Editing an antibody Fv against a Geobacillus dehydrogenase

The starting design was an antibody Fv modelled against 3-hydroxybutyryl-CoA dehydrogenase from Geobacillus, possibly just one domain of it. All structures and outcomes here were computed predictions, and real binding may differ.

Target sequence: MAETIAVIGAGVMGSGIAQTAAMAGKTVHFYDVSETALQNGLASVEKSLRRFVKAGQLSEQEAEAALGRIRPATGSARRSFCASSLKPGI

Starting design: VH: QVQLQQSGAELARPGASVKLSCKATGYIFIMFYMQWVKQRPGQGMEWIGAIFPLSDETRYTQKFKGKATLTADKSSSTAFMQLRSLASEDSAVYYCARGGGIFSPYRAGYWGQGTTLTVSS VL: QAVVTQESALTTSPGETVTLTCRSSTGAVTDGHDVNWVQEKPDHLFTGLIGGTSNRFPGVPARFSGSLIGDKAALTITGAQTEDEAIYFCALVFNGELVFGGGTKLTVL

Predicted structure:
């Protein structure tokens, strides 16, 4: 049903990719070695989704669902992830 | 399993401050609001406010502005409520309750066990 | 300010359908009030049942349903069970603040 993807790196590009994929209905495993970078990336996605809703471009329900599809993880999950057939980023 | 584990009972004197905690497990802490509720016999249940731990965005009932301060520690998945200038009317059981996601702050599906605060001289 | 009113007590029997109501002093209850229903069992055991008027939280039995009936919010228990004996609170949002009703004590005989 919904495709699962991986985004490696929570910088500006990675956060944007994670948001776009999540808004398209994909489950996103969102990885960074830095927990701080991961949290900052997620906060930027949160702010962007709030802006989309305020502008009428996304419903509250759609935005909430999109954020919920993003599954943050650090370091150790990346090892297992690299051993699978998941695509890095979009 | 979502679980909210609150700190133990508190005994405080008038004029003091207390900081209550709510440790969350079984879900992604930063992705959901955490709410706080006060329960006193005869006064019913009162909503204090909520925090979204990812952004530290807070909301308070007007009565509790200046009385309660909500914070969150993302690294320990723990929400906190500090109550200042304690008085006898602050004696109550205080609950944390997990709210909904980014746009559902008031939904309260999962509750902590409560922390009893007693303010006495 | 806004007062949220519930029946103080209701009695039902196993297998019966019972409806608890929740009214606002400010007028009709709408979806904009983001209605919540919460169950309290002995020793302060709280469980959320319904949020957003009608949305059951995960794991809540299907016999619990939320709706708007007339100008009130309603919690309907279709086929009440003995373990449903509890206190039920509704809560409504007014101006960004959540306001609880006084609770309904449901007895199941």
């Amino acid at each position: 049903m919904a495709e699962t993807i991986a985004v490696i790196g929570a910088g500006v590009m990675g956060s944007g990719i994670a948001q776009t994929a999540a808004m398209a209905g994909k489950t996103v495993h969102f990885y960074d070695v830095s927990e701080t970078a991961l949290q900052n990336g997620l906060a930027s996605v949160e702010k962007s989704l709030r802006r989309f809703v305020k502008a009428g471009q996304l419903s509250e329900q759609e935005a909430e669902a999109a954020l919920g599809r993003i599954r943050p993880a650090t370091g150790s999950a990346r090892r297992s992830f690299c051993a699978s057939s998941l695509k890095p980023g979009i | 399993q979502v679980q909210l584990q609150q700190s133990g009972a508190e005994l405080a004197r008038p004029g003091a401050s207390v900081k209550l905690s709510c440790k969350a497990t079984g879900y992604i802490f930063i992705m959901f609001y955490m709410q706080w509720v006060k329960q006193r016999p005869g006064q019913g249940m009162e909503w204090i406010g909520a925090i979204f731990p990812l952004s530290d965005e807070t909301r308070y009932t007007q009565k509790f502005k200046g009385k309660a301060t909500l914070t969150a520690d993302k690294s320990s998945s723990t929400a906190f409520m500090q109550l200042r200038s304690l008085a006898s009317e602050d004696s109550a059981v205080y609950y944390c309750a997990r709210g909904g996601g980014i746009f559902s702050p008031y939904r309260a599906g999962y509750w902590g066990q409560g922390t009893t605060l007693t303010v006495s001289s | 300010q806004a007062v949220v009113t519930q029946e103080s007590a209701l009695t039902t029997s196993p297998g019966e359908t019972v409806t608890l109501t929740c009214r606002s002093s400010t007028g009709a209850v709408t979806d904009g009030h983001d209605v919540n229903w919460v169950q309290e069992k002995p020793d302060h055991l709280f469980t959320g049942l319904i949020g957003g008027t009608s949305n059951r939280f995960p794991g809540v039995p299907a016999r619990f349903s939320g709706s708007l009936i007339g100008d009130k919010a309603a919690l309907t228990i279709t086929g009440a069970q003995t373990e449903d004996e509890a206190i039920y609170f509704c809560a409504l949002v007014f101006n960004g603040e959540l306001v609880f009703g006084g609770g309904t004590k449901l007895t199941v005989l």

Numbering runs sequentially along each chain, without an antibody scheme. The Fv sat on a mostly helical patch, using heavy-chain residues and no light-chain ones. In CDR-H1, I28 touched target P72, M31 touched target L42 and L67, and Y33 hydrogen-bonded to target R50. In CDR-H2, F52, L54 and S55 gathered around target E46, while R59 lay near the like-charged target R50. CDR-H3 residues I102, F103 and S104 reached the target surface from R50 to L67, and framework K74 touched target Q39.

Each trial was compared with the best design so far, called the reference.

Trial 1. Heavy-chain Y33N and S55P replaced residues that hydrogen-bonded to target R50 and E46, respectively. If these edits were made, binding would probably be severely compromised. No reliable pose emerged. Asparagine has less reach than tyrosine, and proline lacks a hydroxyl and constrains the loop, so either could have contributed. Neither was kept.

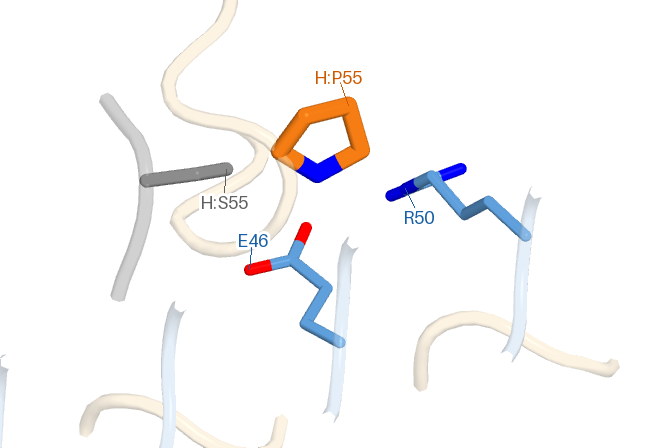
Heavy-chain S55P overlaid on the reference pose near target E46 and R50, with the old side chain gray, the new one orange and target residues blue. Throughout, dashed lines are the polar contacts of just the one model drawn; the text counts only contacts that most of the models share.

Trial 2. Heavy-chain M31Y changed the methionine lying against target L42 and L67. Basically, it pushed predicted binding upward, and the variant became the reference. The tyrosine lay against target L67 and G68 and hydrogen-bonded to the backbone of target I70. It probably suited this spot by offering both a broad nonpolar face and a polar tip. Meanwhile, heavy-chain F103 gained contact with target E64, and heavy-chain I102 left target L67.

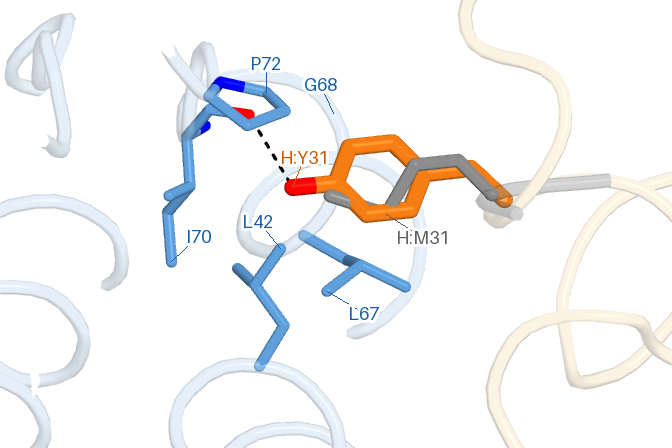
Heavy-chain M31Y with target L42, L67, G68, I70 and P72.

Trial 3. Heavy-chain F103Y added a hydroxyl to a ring touching target R50, V53, E60, A63 and E64. This binder was expected to hold the target less avidly than the reference, which stayed in place. The tyrosine kept the backbone hydrogen bond to target E64 but lost target A63. Accommodating the hydroxyl may have shifted the ring in this version of the loop.

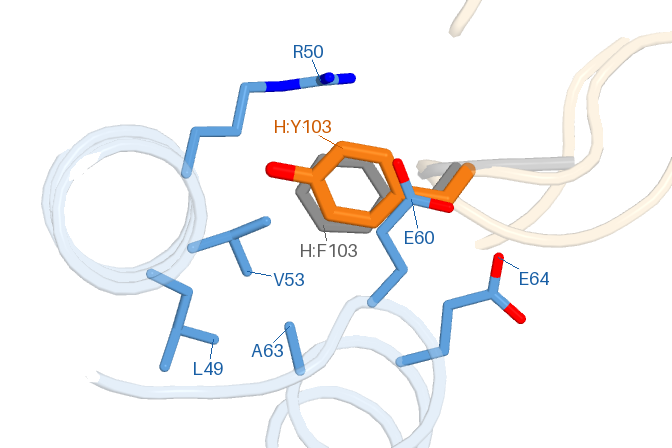
Heavy-chain F103Y with target R50, V53, E60, A63 and E64.

Trial 4. Heavy-chain L54I, at a leucine touching target L42, A43 and E46, was combined with heavy-chain F103Y, at the ring between target R50 and E64. The variant was predicted to bind far worse and was dropped. The isoleucine added target L67, the tyrosine lost its packing against target R50 and E64, and heavy-chain G101 gained a backbone hydrogen bond to target E64. CDR-H3 may have settled differently, though these contacts did not explain so large a decline.

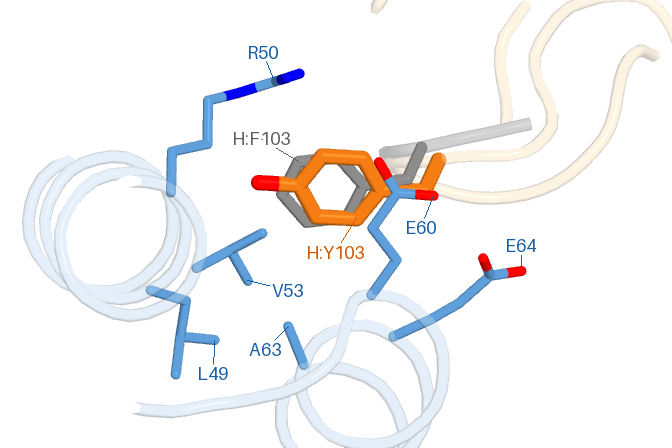
Heavy-chain F103Y, from the pairing with L54I, near target R50, V53, E60, A63 and E64.

Trial 5. Heavy-chain L54I, beside target L42, A43 and E46, was now paired with heavy-chain I102L, whose isoleucine touched target R50 and hydrogen-bonded to it through the backbone. Modelled in complex, this was seemingly a stronger binder, and both edits entered the reference. Heavy-chain L102 kept that bond and reached target E46, L49, A63, E64 and L67, while heavy-chain I54 traded target A43 for L67. Heavy-chain I30 gained target L42, and heavy-chain F103 lost target A63. Leucine branches farther from the backbone and may have fitted better between the helices, but neither edit was tested alone.

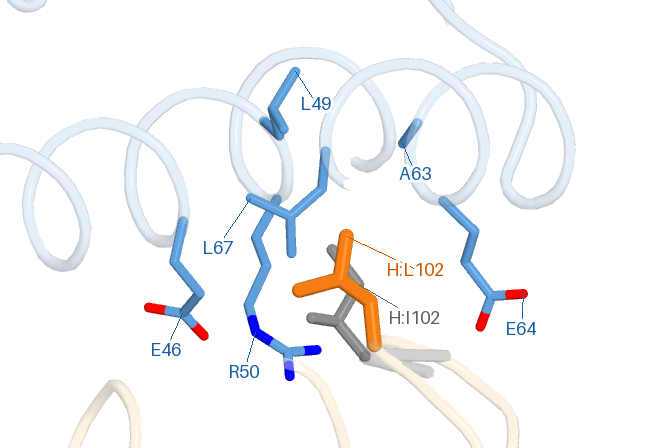
Heavy-chain I102L with target E46, L49, R50, A63, E64 and L67.

Trial 6. Heavy-chain I54L restored leucine where isoleucine touched target L42, E46 and L67, and heavy-chain L102D replaced the leucine between the helices. Against the target, this form was predicted to perform far worse than the reference and was discarded. The model could not place it confidently. Leucine at 54 had been tolerated earlier, so the likelier cause was an acid among nonpolar residues and close to target E46 and E64.

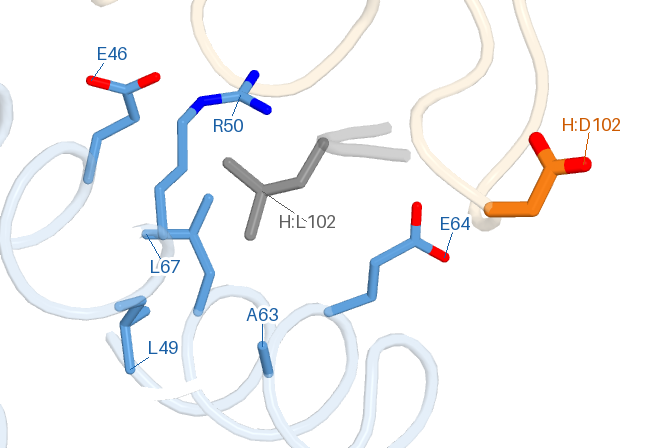
Heavy-chain L102D overlaid on the reference pose near target E46, L49, E64 and L67.

Trial 7. Heavy-chain L102H alone changed the leucine touching target E46, L49, A63, E64 and L67. With this edit, binding would probably be badly compromised, so leucine stayed. There was no trustworthy pose. A flat, polar ring was presumably a poor fit for this partly nonpolar space, despite the nearby glutamates.

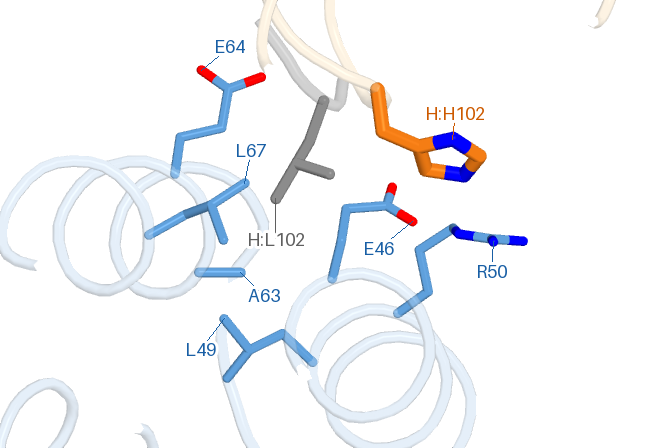
Heavy-chain L102H with target E46, L49, A63, E64 and L67.

Trial 8. Heavy-chain I28F changed the residue resting on target P72, and heavy-chain L102G removed the side chain beside target L49 and L67. Basically, the pair pushed predicted binding steeply downward, and neither was kept. No convincing complex formed in the model. Glycine would leave a gap and loosen the loop, though the bulkier phenylalanine could also have mattered.

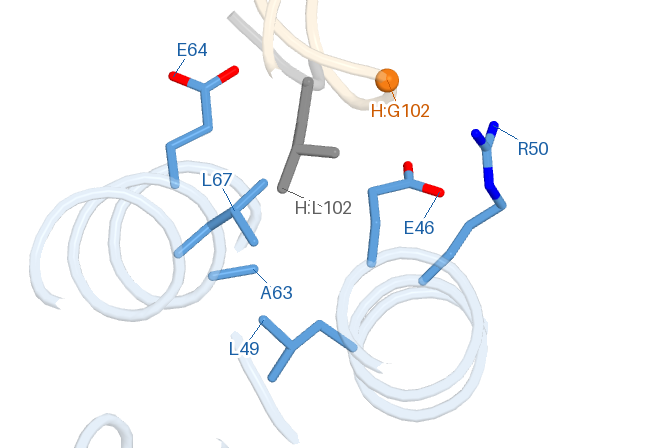
Heavy-chain L102G with target E46, L49, R50, A63, E64 and L67.

Trial 9. Heavy-chain L102N and F103N replaced the leucine between the helices and its neighbor, which touched target R50, V53, E60 and E64. This binder was expected to hold the target much less avidly than the reference and was set aside. Its placement was uncertain. Two small amides probably could not replace so much hydrophobic surface.

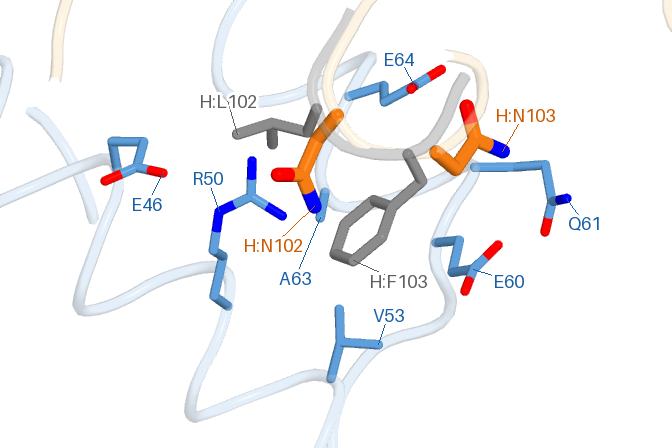
Heavy-chain L102N and F103N overlaid on the reference pose near target E46, R50, V53, E60 and E64.

Trial 10. Heavy-chain I30T, L102S and F103R changed residues touching target L42, L67 and V53, respectively, among others. The variant was predicted to bind far worse, leaving the reference unchanged. No dependable pose was found. Arginine might in principle pair with target E60 or E64, but all three positions became more polar together, so the cost could not be assigned to one.

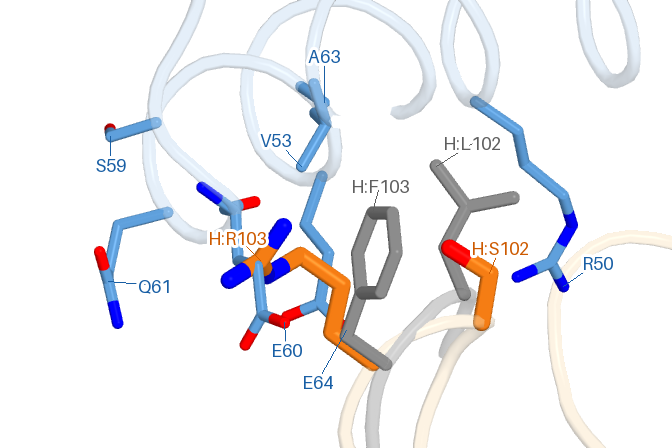
Heavy-chain L102S and F103R overlaid on the reference pose near target R50, V53, E60, A63 and E64.

Trial 11. Heavy-chain L102E alone replaced the leucine flanked by target E46, L49, E64 and L67. In the model, this was seemingly a much weaker binder, and it was dropped. The complex was again poorly defined. Burying a negative charge near two target glutamates was probably costly, even with target R50 nearby.

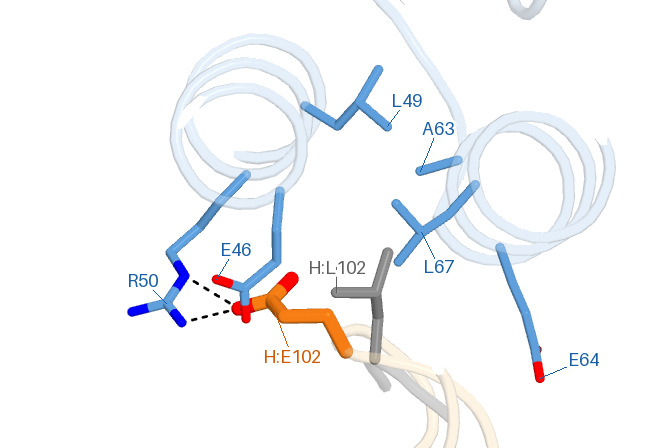
Heavy-chain L102E with target E46, L49, R50, E64 and L67.

Trial 12. Heavy-chain I54T changed the isoleucine contacting target L42, E46 and L67. Against the target, this form was computed to perform far worse than the reference, so isoleucine stayed. Threonine touched only target L42. Heavy-chain I28 and I30 lost their contacts, and heavy-chain L102 lost its bond to target R50. Heavy-chain F52 reached target L67 and heavy-chain S55 bonded to target E46, but heavy-chain R59 approached the like-charged target R50. The smaller, polar side chain apparently let the whole interface shift.

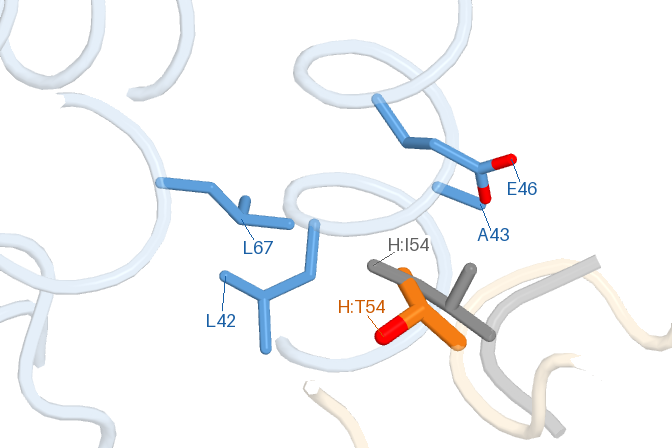
Heavy-chain I54T with target L42, A43, E46 and L67.

Trial 13. Heavy-chain I30P replaced the CDR-H1 isoleucine resting on target L42. If it were made, binding would probably be greatly compromised, and it was not retained. Proline made no consistent target contact, although heavy-chain I54 picked up target A43. Lost nonpolar packing, an altered loop backbone, or both could have been responsible.

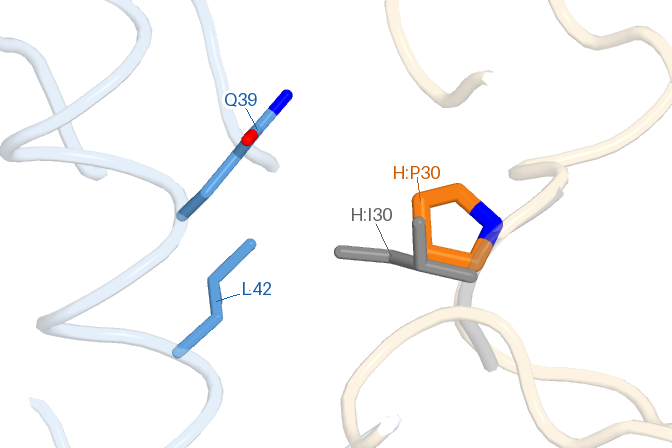
Heavy-chain I30P with target Q39 and L42.

Trial 14. Heavy-chain I30T, Y31L and L102G changed the isoleucine on target L42, the tyrosine bonded to the target I70 backbone, and the leucine between the helices. Basically, they pushed predicted binding far downward, and none was kept. The model settled on no reliable arrangement. Leucine at 31 cannot make that side-chain hydrogen bond, and the other edits removed nonpolar bulk, so several losses may have added up.

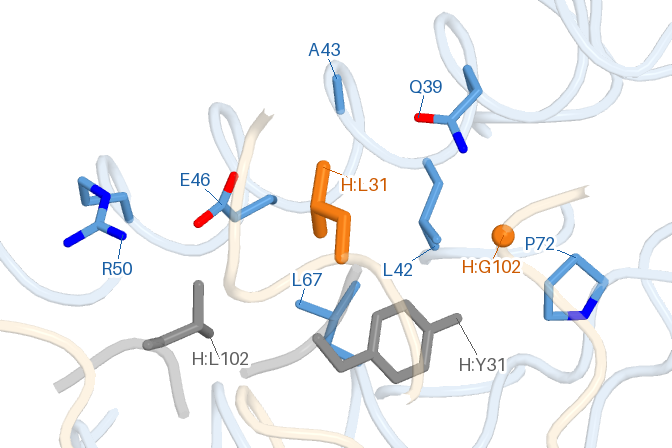
Heavy-chain Y31L and L102G with target L42, E46, R50, L67 and P72.

Trial 15. Heavy-chain Y33H replaced the tyrosine hydrogen-bonded to target R50. This binder was expected to hold the target about as avidly as the reference, which kept its tyrosine. Histidine had no persistent target contact. That suggested the bond contributed little, and that its loss alone was unlikely to explain trial 1.

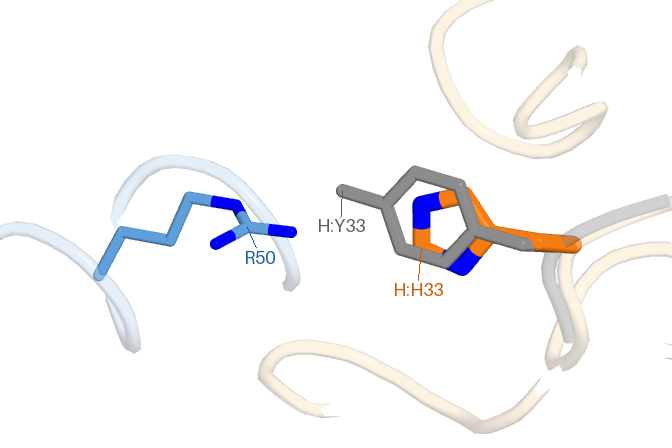
Heavy-chain Y33H with target R50.

Trial 16. Heavy-chain Y33E and F103L changed the tyrosine bonded to target R50 and the ring touching target R50, V53, E60 and E64. The variant was predicted to bind far worse and was discarded. No pose was well supported. Leucine may have been too small to stand in for the ring, or glutamate may have been unwelcome at 33, despite the possibility of pairing with target R50.

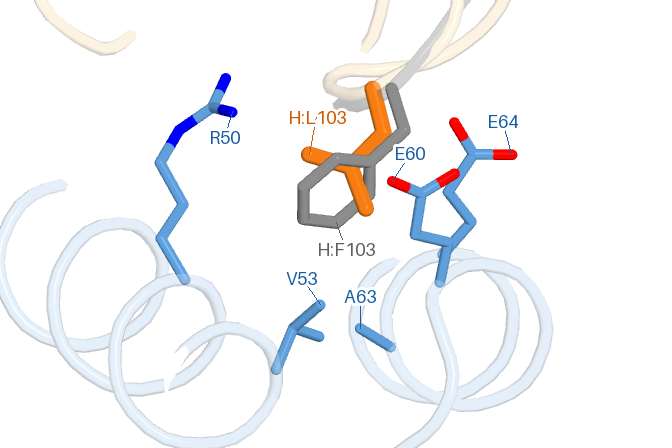
Heavy-chain F103L overlaid on the reference pose near target R50, V53, E60, A63 and E64.

Trial 17. Heavy-chain F32Y, F103Y and S104H changed a residue with no regular target contact, the ring spanning target R50 to E64, and a serine hydrogen-bonded to target E64. Modelled in complex, this was seemingly a stronger binder, and all three edits entered the reference. Heavy-chain Y32 stayed off the target, and heavy-chain H104 retained the bond to target E64. Heavy-chain Y103 touched target V53, E60 and E64, but lost target R50 and its backbone bond. The contacts did not explain the gain, and no edit could be credited alone. Given trials 3 and 4, the effect of tyrosine at 103 may have depended on its neighbors.

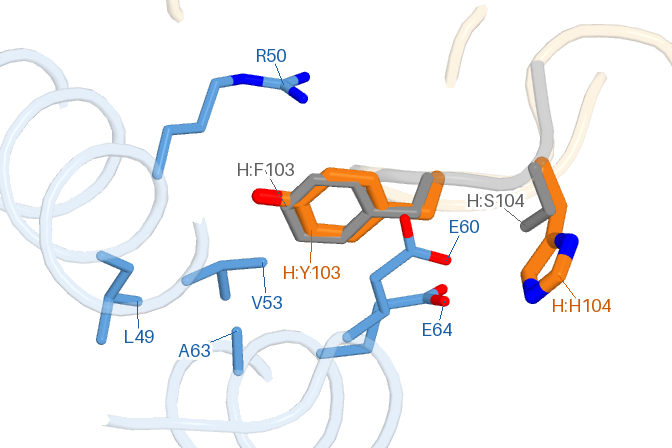
Heavy-chain F103Y and S104H with target R50, V53, E60, A63 and E64.

Trial 18. Heavy-chain I28L and Y103D changed the isoleucine on target P72 and the tyrosine against target V53, E60 and E64. Against the target, this form was predicted to perform far worse than the reference and was dropped. It could not be positioned with confidence. Exchanging a ring for an acid beside two target glutamates seemed the likelier problem, although I28L was not tested separately.

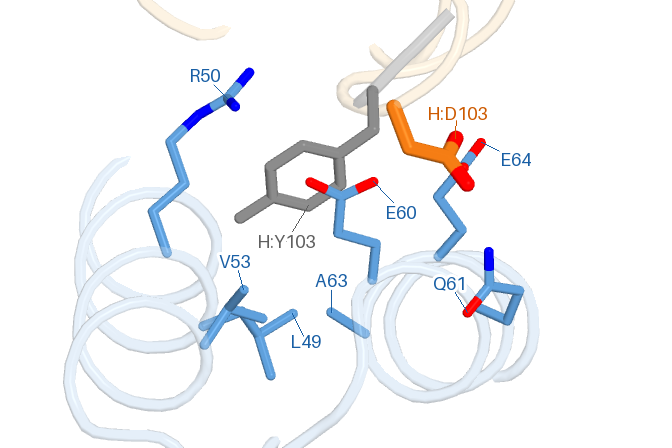
Heavy-chain Y103D overlaid on the reference pose near target V53, E60, A63 and E64.

The best design overall came from trial 17 and carried heavy-chain M31Y, F32Y, L54I, I102L, F103Y and S104H. Its interface was modelled confidently, and it was predicted to bind far better than the start.

Final design: VH: QVQLQQSGAELARPGASVKLSCKATGYIFIYYYMQWVKQRPGQGMEWIGAIFPISDETRYTQKFKGKATLTADKSSSTAFMQLRSLASEDSAVYYCARGGGLYHPYRAGYWGQGTTLTVSS VL: QAVVTQESALTTSPGETVTLTCRSSTGAVTDGHDVNWVQEKPDHLFTGLIGGTSNRFPGVPARFSGSLIGDKAALTITGAQTEDEAIYFCALVFNGELVFGGGTKLTVL

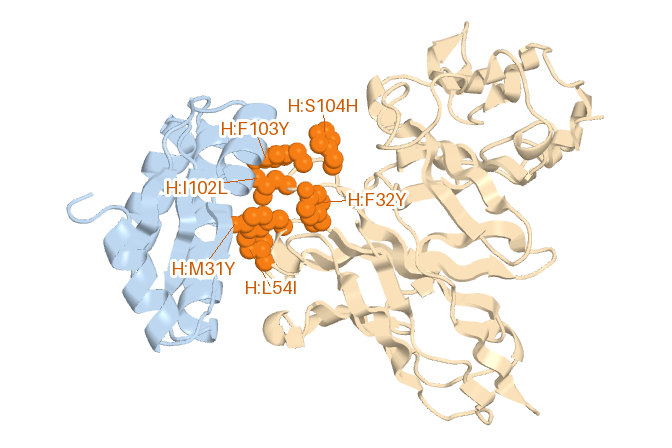
The whole final complex, with the target pale blue, the binder pale orange and side chains differing from the start as orange spheres.

For this target, the predictions favored covering the nonpolar patch around target L42 and L67. On the heavy-chain side, that meant leucine at 102 between the helices, an aliphatic residue at 54, isoleucine at 30, and tyrosine at 31, which also reached the target I70 backbone. They favored an aromatic ring at heavy-chain 103 against target V53, E60 and E64, with tyrosine preferred only in combination with other edits. Serine and histidine at heavy-chain 104 both hydrogen-bonded to target E64, while the bond from heavy-chain 33 to target R50 appeared dispensable.

The predictions argued against histidine or glutamate at heavy-chain 102, threonine at 54 and proline at 30. Every combination placing a small or polar residue at 102, or a non-aromatic one at 103, also fared badly. Despite the target's many charges, the modelled interface favored well-fitted hydrophobic side chains, with acids kept away from target E46, E60 and E64.